Scientist: The target is a NIPSNAP family protein from Bacillota: MIYELRTYYIKPGKMVDIHNRFSNLTIDLFKKHGMNILDFWEDAEGKNIIYYIIEHKDMEAREQHFNSFKKDPEWIEGKRISELNGPIVEKVESVFMKRVPYSPFNKTV

The starting nanobody, numbered sequentially like the target, is: QVQLVETGGGLVQPGGSLRLSCTASGFTSDFKFMTWYRQAPGKQRELVAVIAIKNGGTNYTDSVRGRFTISRDNTKNMVYLQMNSLKPEDTAVYYCNVLLSGSWGQGTQVTVSS

Here is the predicted structure of the unmutated complex.
């Protein structure tokens, strides 16, 4: 298992727009394309930043699922509609991580 | 197949109001957004308003924000566009749509003229 921390830097005035897109479209499409989202957060100090973590089997699965998602006409058209007043996201950063053996979330049966 | 029927257009003076209605039939539960577009003569069809199915969230182009209100009736598969403070530049054929419908209705003509 590998984990991907995704950090979205949101354009000024667009936080409501990005929350609406995630909740109405993107989360459902991630599930449709086989991506397991662990959780979503926003910056606790009011910065225009969203964080979320996806669990992937490996890098091959990550590339396959993301490529499938990016080509989905529902995503392409839904993104266009959500951005009727211009782009929402300034940039996205991605960090790939492995769970360490001492993690309190490494549960035995 | 989704079928879309727009009604409520007409001739109105500047500053007037109209309420457009759209009936969507053949609707599937997977629609994420319902939308209104408009097309003025010689121009491309442009998106003017959107409403999200899940949470009812709305958005508008800046040219209509504060004047137009998109809404829907959850029980009737209908979407509405309340248009207030109408201007000559709002003159167009208005169309509703849903995500990935694959087709358009006939639209409804809105004409704003003194």
């Amino acid at each position: 298992m590998i984990y991907e921390l995704r950090t979205y830097y949101i354009k000024p005035g667009k936080m409501v727009d990005i929350h609406n897109r995630f909740s109405n479209l993107t989360i459902d499409l991630f599930k449709k394309h086989g991506m397991n989202i662990l959780d979503f957060w926003e910056d606790a100090e009011g910065k225009n930043i969203i964080y979320y973590i996806i669990e992937h089997k490996d890098m091959e699965a990550r590339e396959q699922h993301f490529n499938s998602f990016k080509k989905d006409p529902e995503w392409i058209e839904g993104k266009r509609i959500s951005e009727l007043n211009g782009p929402i996201v300034e940039k996205v950063e991605s960090v790939f991580m492995k769970r360490v053996p001492y993690s309190p979330f490494n549960k035995t049966v | 197949q989704v079928q879309l029927v727009e009604t409520g257009g007409g001739l109105v003076q500047p500053g007037g109001s109209l309420r457009l209605s759209c009936t969507a039939s053949g609707f599937t539960s997977d629609f994420k957004f319902m939308t209104w577009y408009r097309q003025a003569p010689g121009k491309q069809r442009e998106l003017v308003a959107v409403i999200a199915i899940k949470n009812g969230g709305t958005n508008y182009t800046d040219s209509v924000r504060g004047r137009f209100t998109i809404s829907r009736d959850n029980t009737k598969n209908m979407v509405y566009l309340q248009m207030n403070s109408l201007k000559p530049e709002d003159t167009a054929v208005y169309y509703c749509n849903v995500l990935l419908s694959g087709s358009w209705g006939q639209g409804t003509q809105v004409t704003v003229s003194s």

Colleague: All structures and outcomes here come from prediction, with no measurement of binding behind them.

Scientist: What does L100E do in the nanobody's CDR3?

Colleague: It comes out behind in the prediction. The leucine rests against target P73, E74 and E77, whereas the glutamate makes no lasting contact, probably repelled by those acidic neighbors. Nanobody Y37 gains a hydrogen bond to target E77, but that does not compensate.

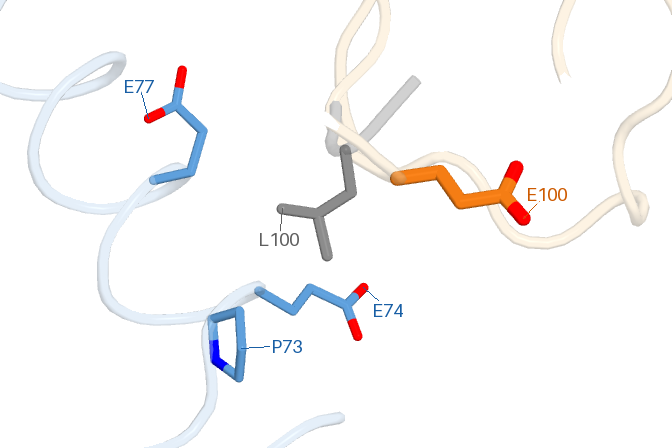
L100E beside target P73, E74 and E77, with the old side chain gray, the new one orange and target residues blue. These views use one predicted model apiece and draw its polar contacts as dashes; the text counts only contacts that most of the models share.

Scientist: And L100F at the same position?

Colleague: That is far inferior by the score, and the nanobody can no longer be placed reliably. The rigid ring may not fit where leucine meets target P73, E74 and E77.

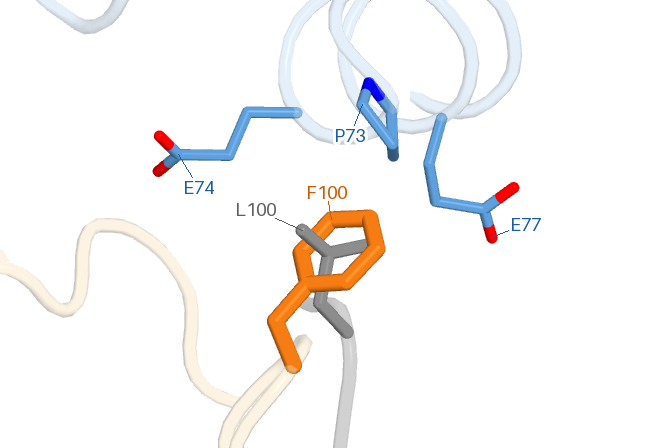
L100F with target P73, E74 and E77.

Scientist: What about L100N together with V50D and N59F in CDR2?

Colleague: This mutant falls far behind, with no dependable binding mode. V50D puts a charge where valine touches hydrophobic target I81, N59F gives up a hydrogen bond to target D17, and L100N replaces the leucine's packing surface with an amide. Any of them could be responsible.

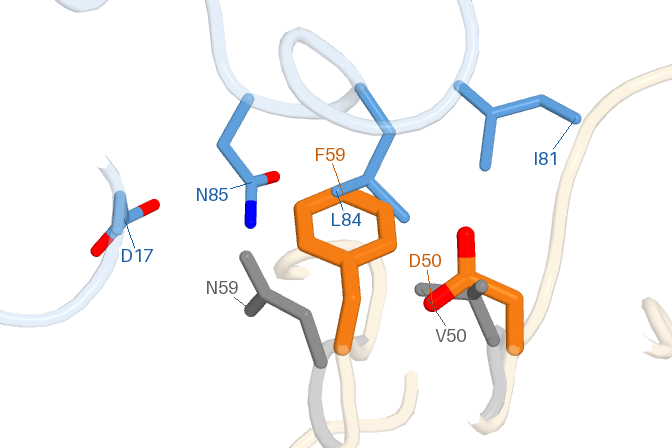
N59F and V50D laid onto the earlier design's pose, with target D17, I81, L84 and N85.

Scientist: How does F33I in CDR1 fare?

Colleague: By the score it is greatly inferior, and the predicted complex becomes uncertain. Phenylalanine lies against target N24 and L25. Isoleucine is hydrophobic too, so the ring's size and flat shape probably matter.

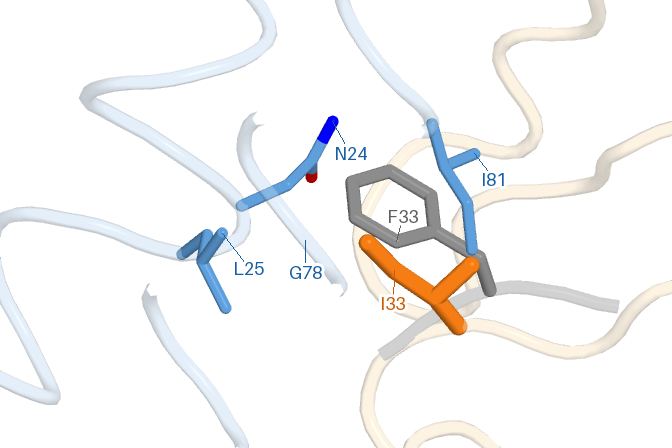
F33I with target N24, L25, G78 and I81.

Scientist: Suppose CDR3 takes a positive charge, with L100R?

Colleague: The prediction puts it behind the starting design. Despite the acidic surroundings, arginine only grazes target E74, and the leucine's packing is lost. Nanobody N59 also switches its hydrogen bond from target D17 to N85. Opposite charge alone seems insufficient here.

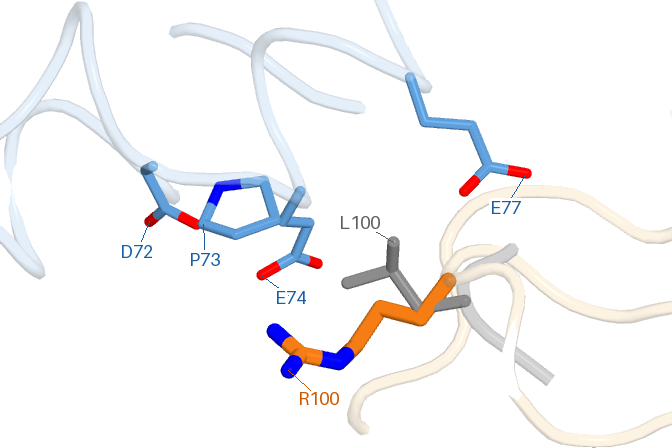
L100R with target D72, P73, E74 and E77.

Scientist: What happens with K32R in CDR1, plus L99T and L100G in CDR3?

Colleague: The mutant comes out ahead and becomes the current lead. Lysine touches target L25 and D28 and forms a salt bridge with E74; arginine keeps those contacts and bridges to D28 as well, as its broad charged group allows. Nanobody T99 retains contact with target E77 but lets go of E74. G100 trades side-chain packing for a backbone hydrogen bond to target E77. The credit cannot be divided among the three.

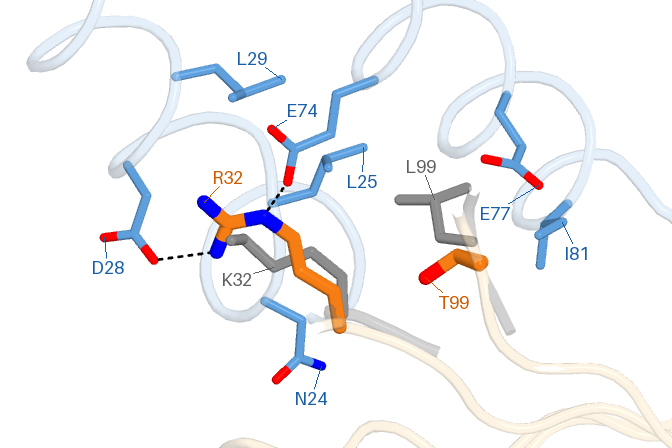
K32R and L99T with target residues including L25, D28, E74 and E77.

Scientist: On that background, what does G57S do in CDR2?

Colleague: It is about level by the score, so it is not kept. Glycine has no stable contact, while serine hydrogen-bonds to target N24, and nanobody T99 picks up target I81. Added contacts do not guarantee a gain.

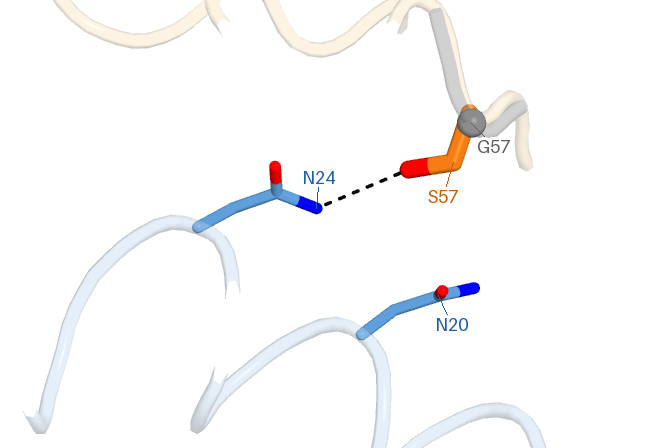
G57S with target N20 and N24.

Scientist: How about N55S and N59Y in CDR2, with T99G?

Colleague: That combination lands far behind the current lead, without a trustworthy placement. It replaces the asparagines that hydrogen-bond to target N24 and D17, and removes the threonine side chain from target E77. Serine may be too short and tyrosine too bulky, but their effects are not separated.

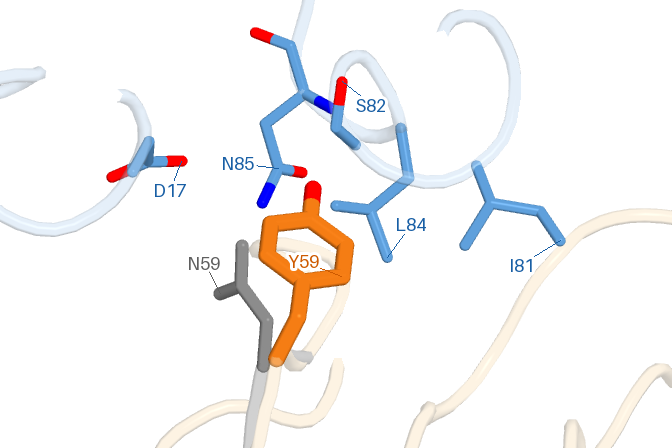
N59Y laid onto the earlier design's pose, with target D17, I81, S82, L84 and N85.

Scientist: And F33M, T99D and G100L together?

Colleague: They are much inferior by the score, leaving the binding mode unresolved. The ring against target N24 and L25 is gone, and aspartate puts a negative charge where threonine meets target E77. Leucine at nanobody position 100 is tolerated in the starting design, so I suspect the other two more.

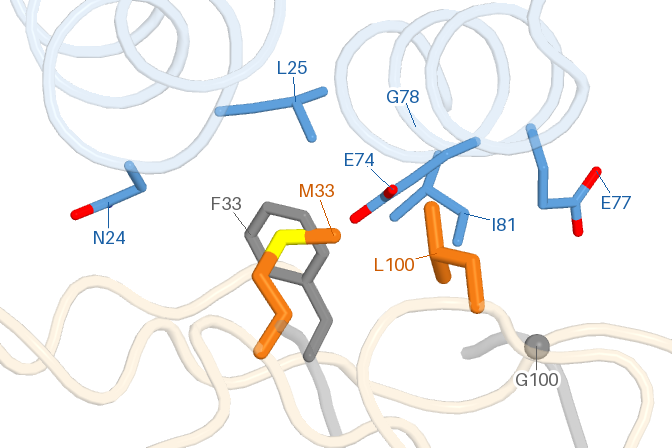
G100L and F33M with target residues including N24, L25, E74 and E77.

Scientist: What does V50W do on its own?

Colleague: It comes out far behind, and no reliable complex emerges. Valine sits against target I81, and tryptophan is probably too large for that space.

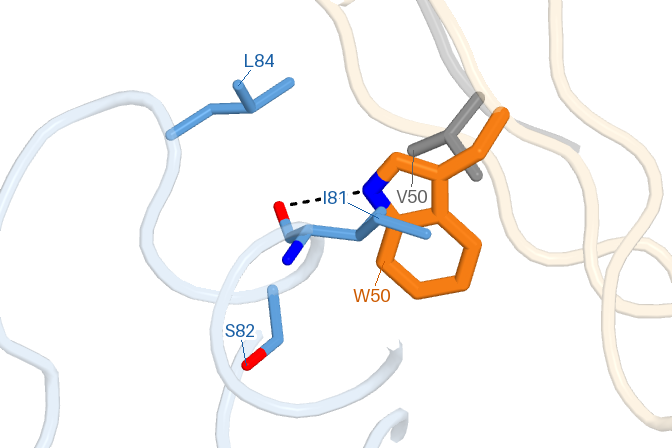
V50W with target I81, S82 and L84.

Scientist: What about G100D?

Colleague: By the score, this mutant is far inferior. In place of glycine's backbone hydrogen bond to target E77, it brings a carboxylate close to target E74. Repulsion is the likely cause, consistent with L100E.

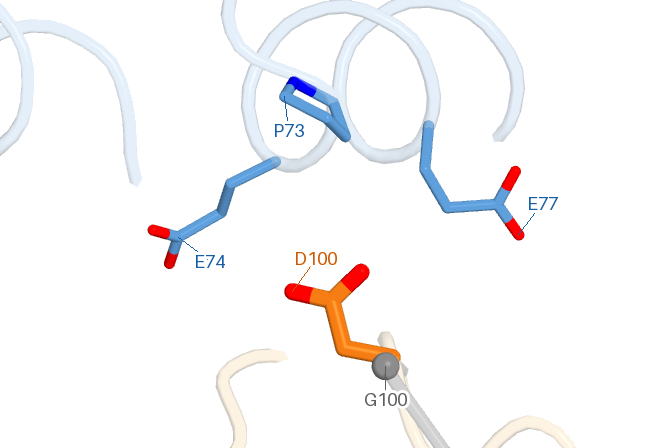
G100D with target P73, E74 and E77.

Scientist: And N55L in CDR2?

Colleague: The prediction places it far behind. Leucine touches target S23 and N24, and its backbone hydrogen-bonds to N24, but it lacks asparagine's polar side chain. Elsewhere, nanobody F33 loses target N24, K54 loses its bond to the target S23 backbone, and N59 loses target L84. New contacts from F33 to target G78 and T99 to target I81 suggest a shifted fit that does not repay those losses.

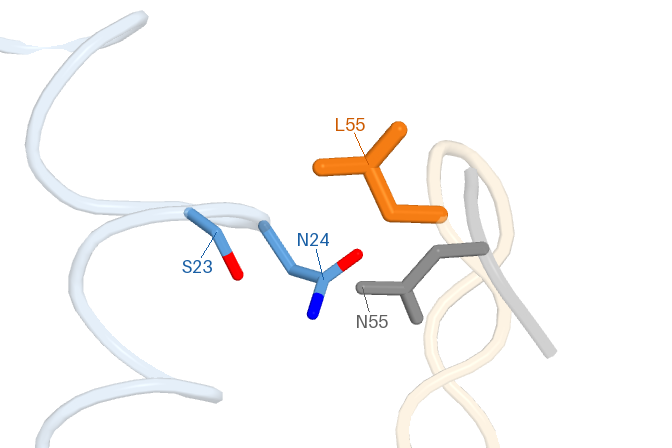
N55L with target S23 and N24.

Scientist: How does G102T in CDR3 fare?

Colleague: It is superior by the score and is carried forward. Neither glycine nor threonine holds a contact with the target, so the contacts do not explain this. Threonine might stiffen the loop, but that is conjecture.

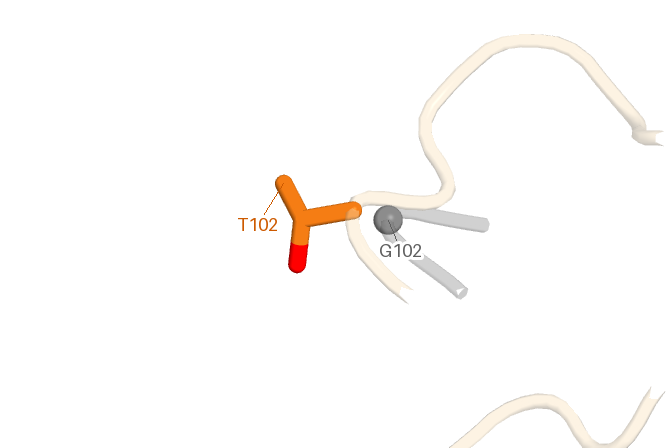
G102T, with no target residue close enough to be drawn.

Scientist: What about R32T, F33Q and T99H?

Colleague: The mutant trails far behind in the prediction, with no convincing placement. Threonine cannot make arginine's salt bridges to target D28 and E74, glutamine lacks the ring that covers target N24 and L25, and histidine adds bulk beside target E77. No single substitution can be blamed.

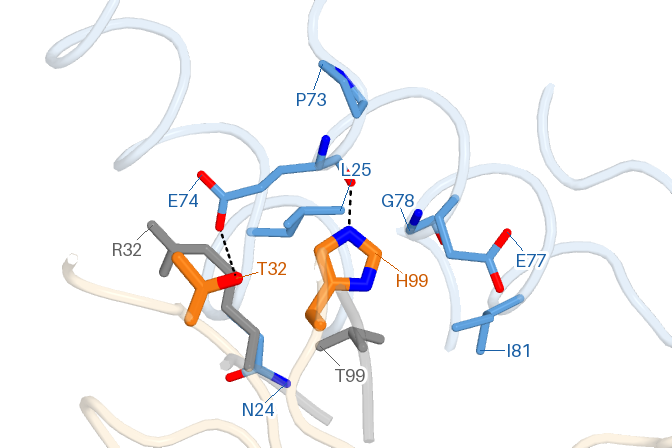
R32T and T99H with target residues including L25, E74 and E77.

Scientist: What does G57S do now that T102 is present?

Colleague: This time it comes out ahead, giving a new current lead. Serine again supplies a hydrogen bond to target N24 that glycine lacks, a natural pairing of hydroxyl and amide. The contacts do not show why it helps only on this background.

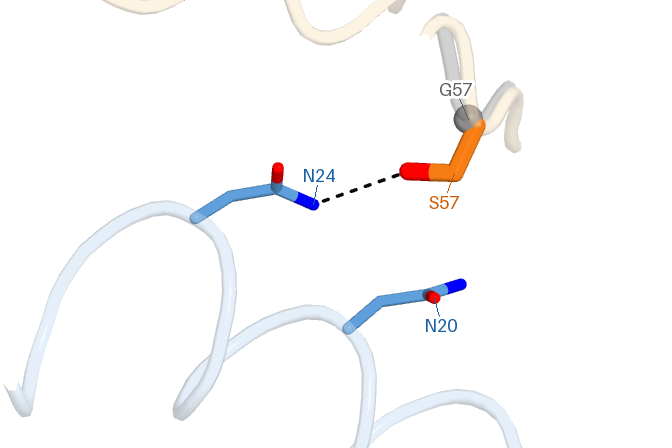
G57S with target N20 and N24.

Scientist: And V50Q and S57R, with V98F in CDR3?

Colleague: That mutant is far inferior by the score. Glutamine still touches target I81, though it is a polar partner for a hydrophobic residue. Arginine exchanges serine's bond to target N24 for packing against N20, and phenylalanine loses valine's marginal contact with target E77. Nanobody R32 gains contact with target N24 and a backbone bond to E74, but Y37 swaps target R80 for E77, and N59 loses target D17 and L84. The three together seem to displace the interface.

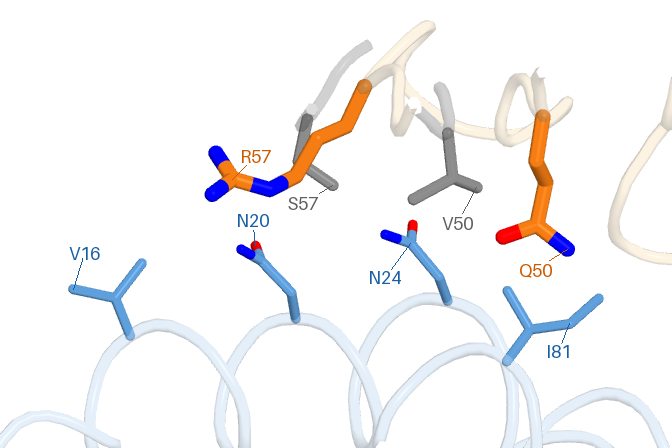
S57R and V50Q with target V16, N20, N24 and I81.

Scientist: Which design is best overall?

Colleague: The one carrying K32R, G57S, L99T, L100G and G102T. It is far superior to the start by the score, with a confidently predicted interface: QVQLVETGGGLVQPGGSLRLSCTASGFTSDFRFMTWYRQAPGKQRELVAVIAIKNGSTNYTDSVRGRFTISRDNTKNMVYLQMNSLKPEDTAVYYCNVTGSTSWGQGTQVTVSS

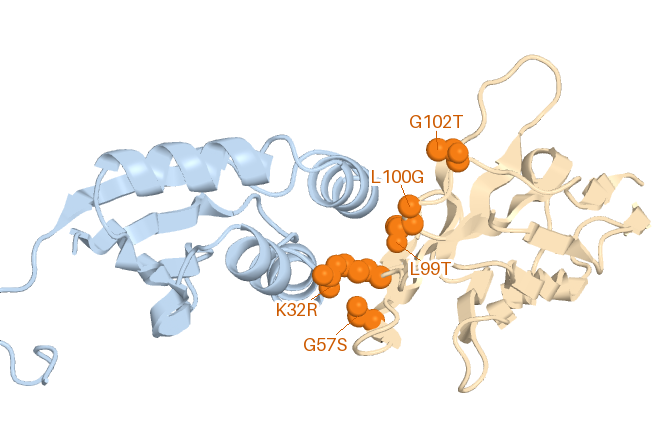
The whole final complex, with the target pale blue, the nanobody pale orange and side chains that differ from the start as orange spheres.

Scientist: So what does this target want from a binder?

Colleague: The predictions favor positive side chains at nanobody positions 32 and 54, with R32 bridging target D28 and E74, and K54 pairing with D28. They favor an aromatic F33 against target N24 and L25, and a compact hydrophobic V50 that joins framework L47 on target I81. Small polar N55 and S57 suit target N24, while nanobody N59 bonds to target D17, Y37 to target R80, and the backbones of Y60 and D62 to target N85. In CDR3, small T99 and G100 suit target E77, though that evidence includes K32R, and T102 helps without touching the target.

The predictions argue against negative charge near target E74 and E77, phenylalanine or arginine at nanobody position 100, a bulky residue at 50, losing the ring at 33, and a hydrophobic replacement at 55.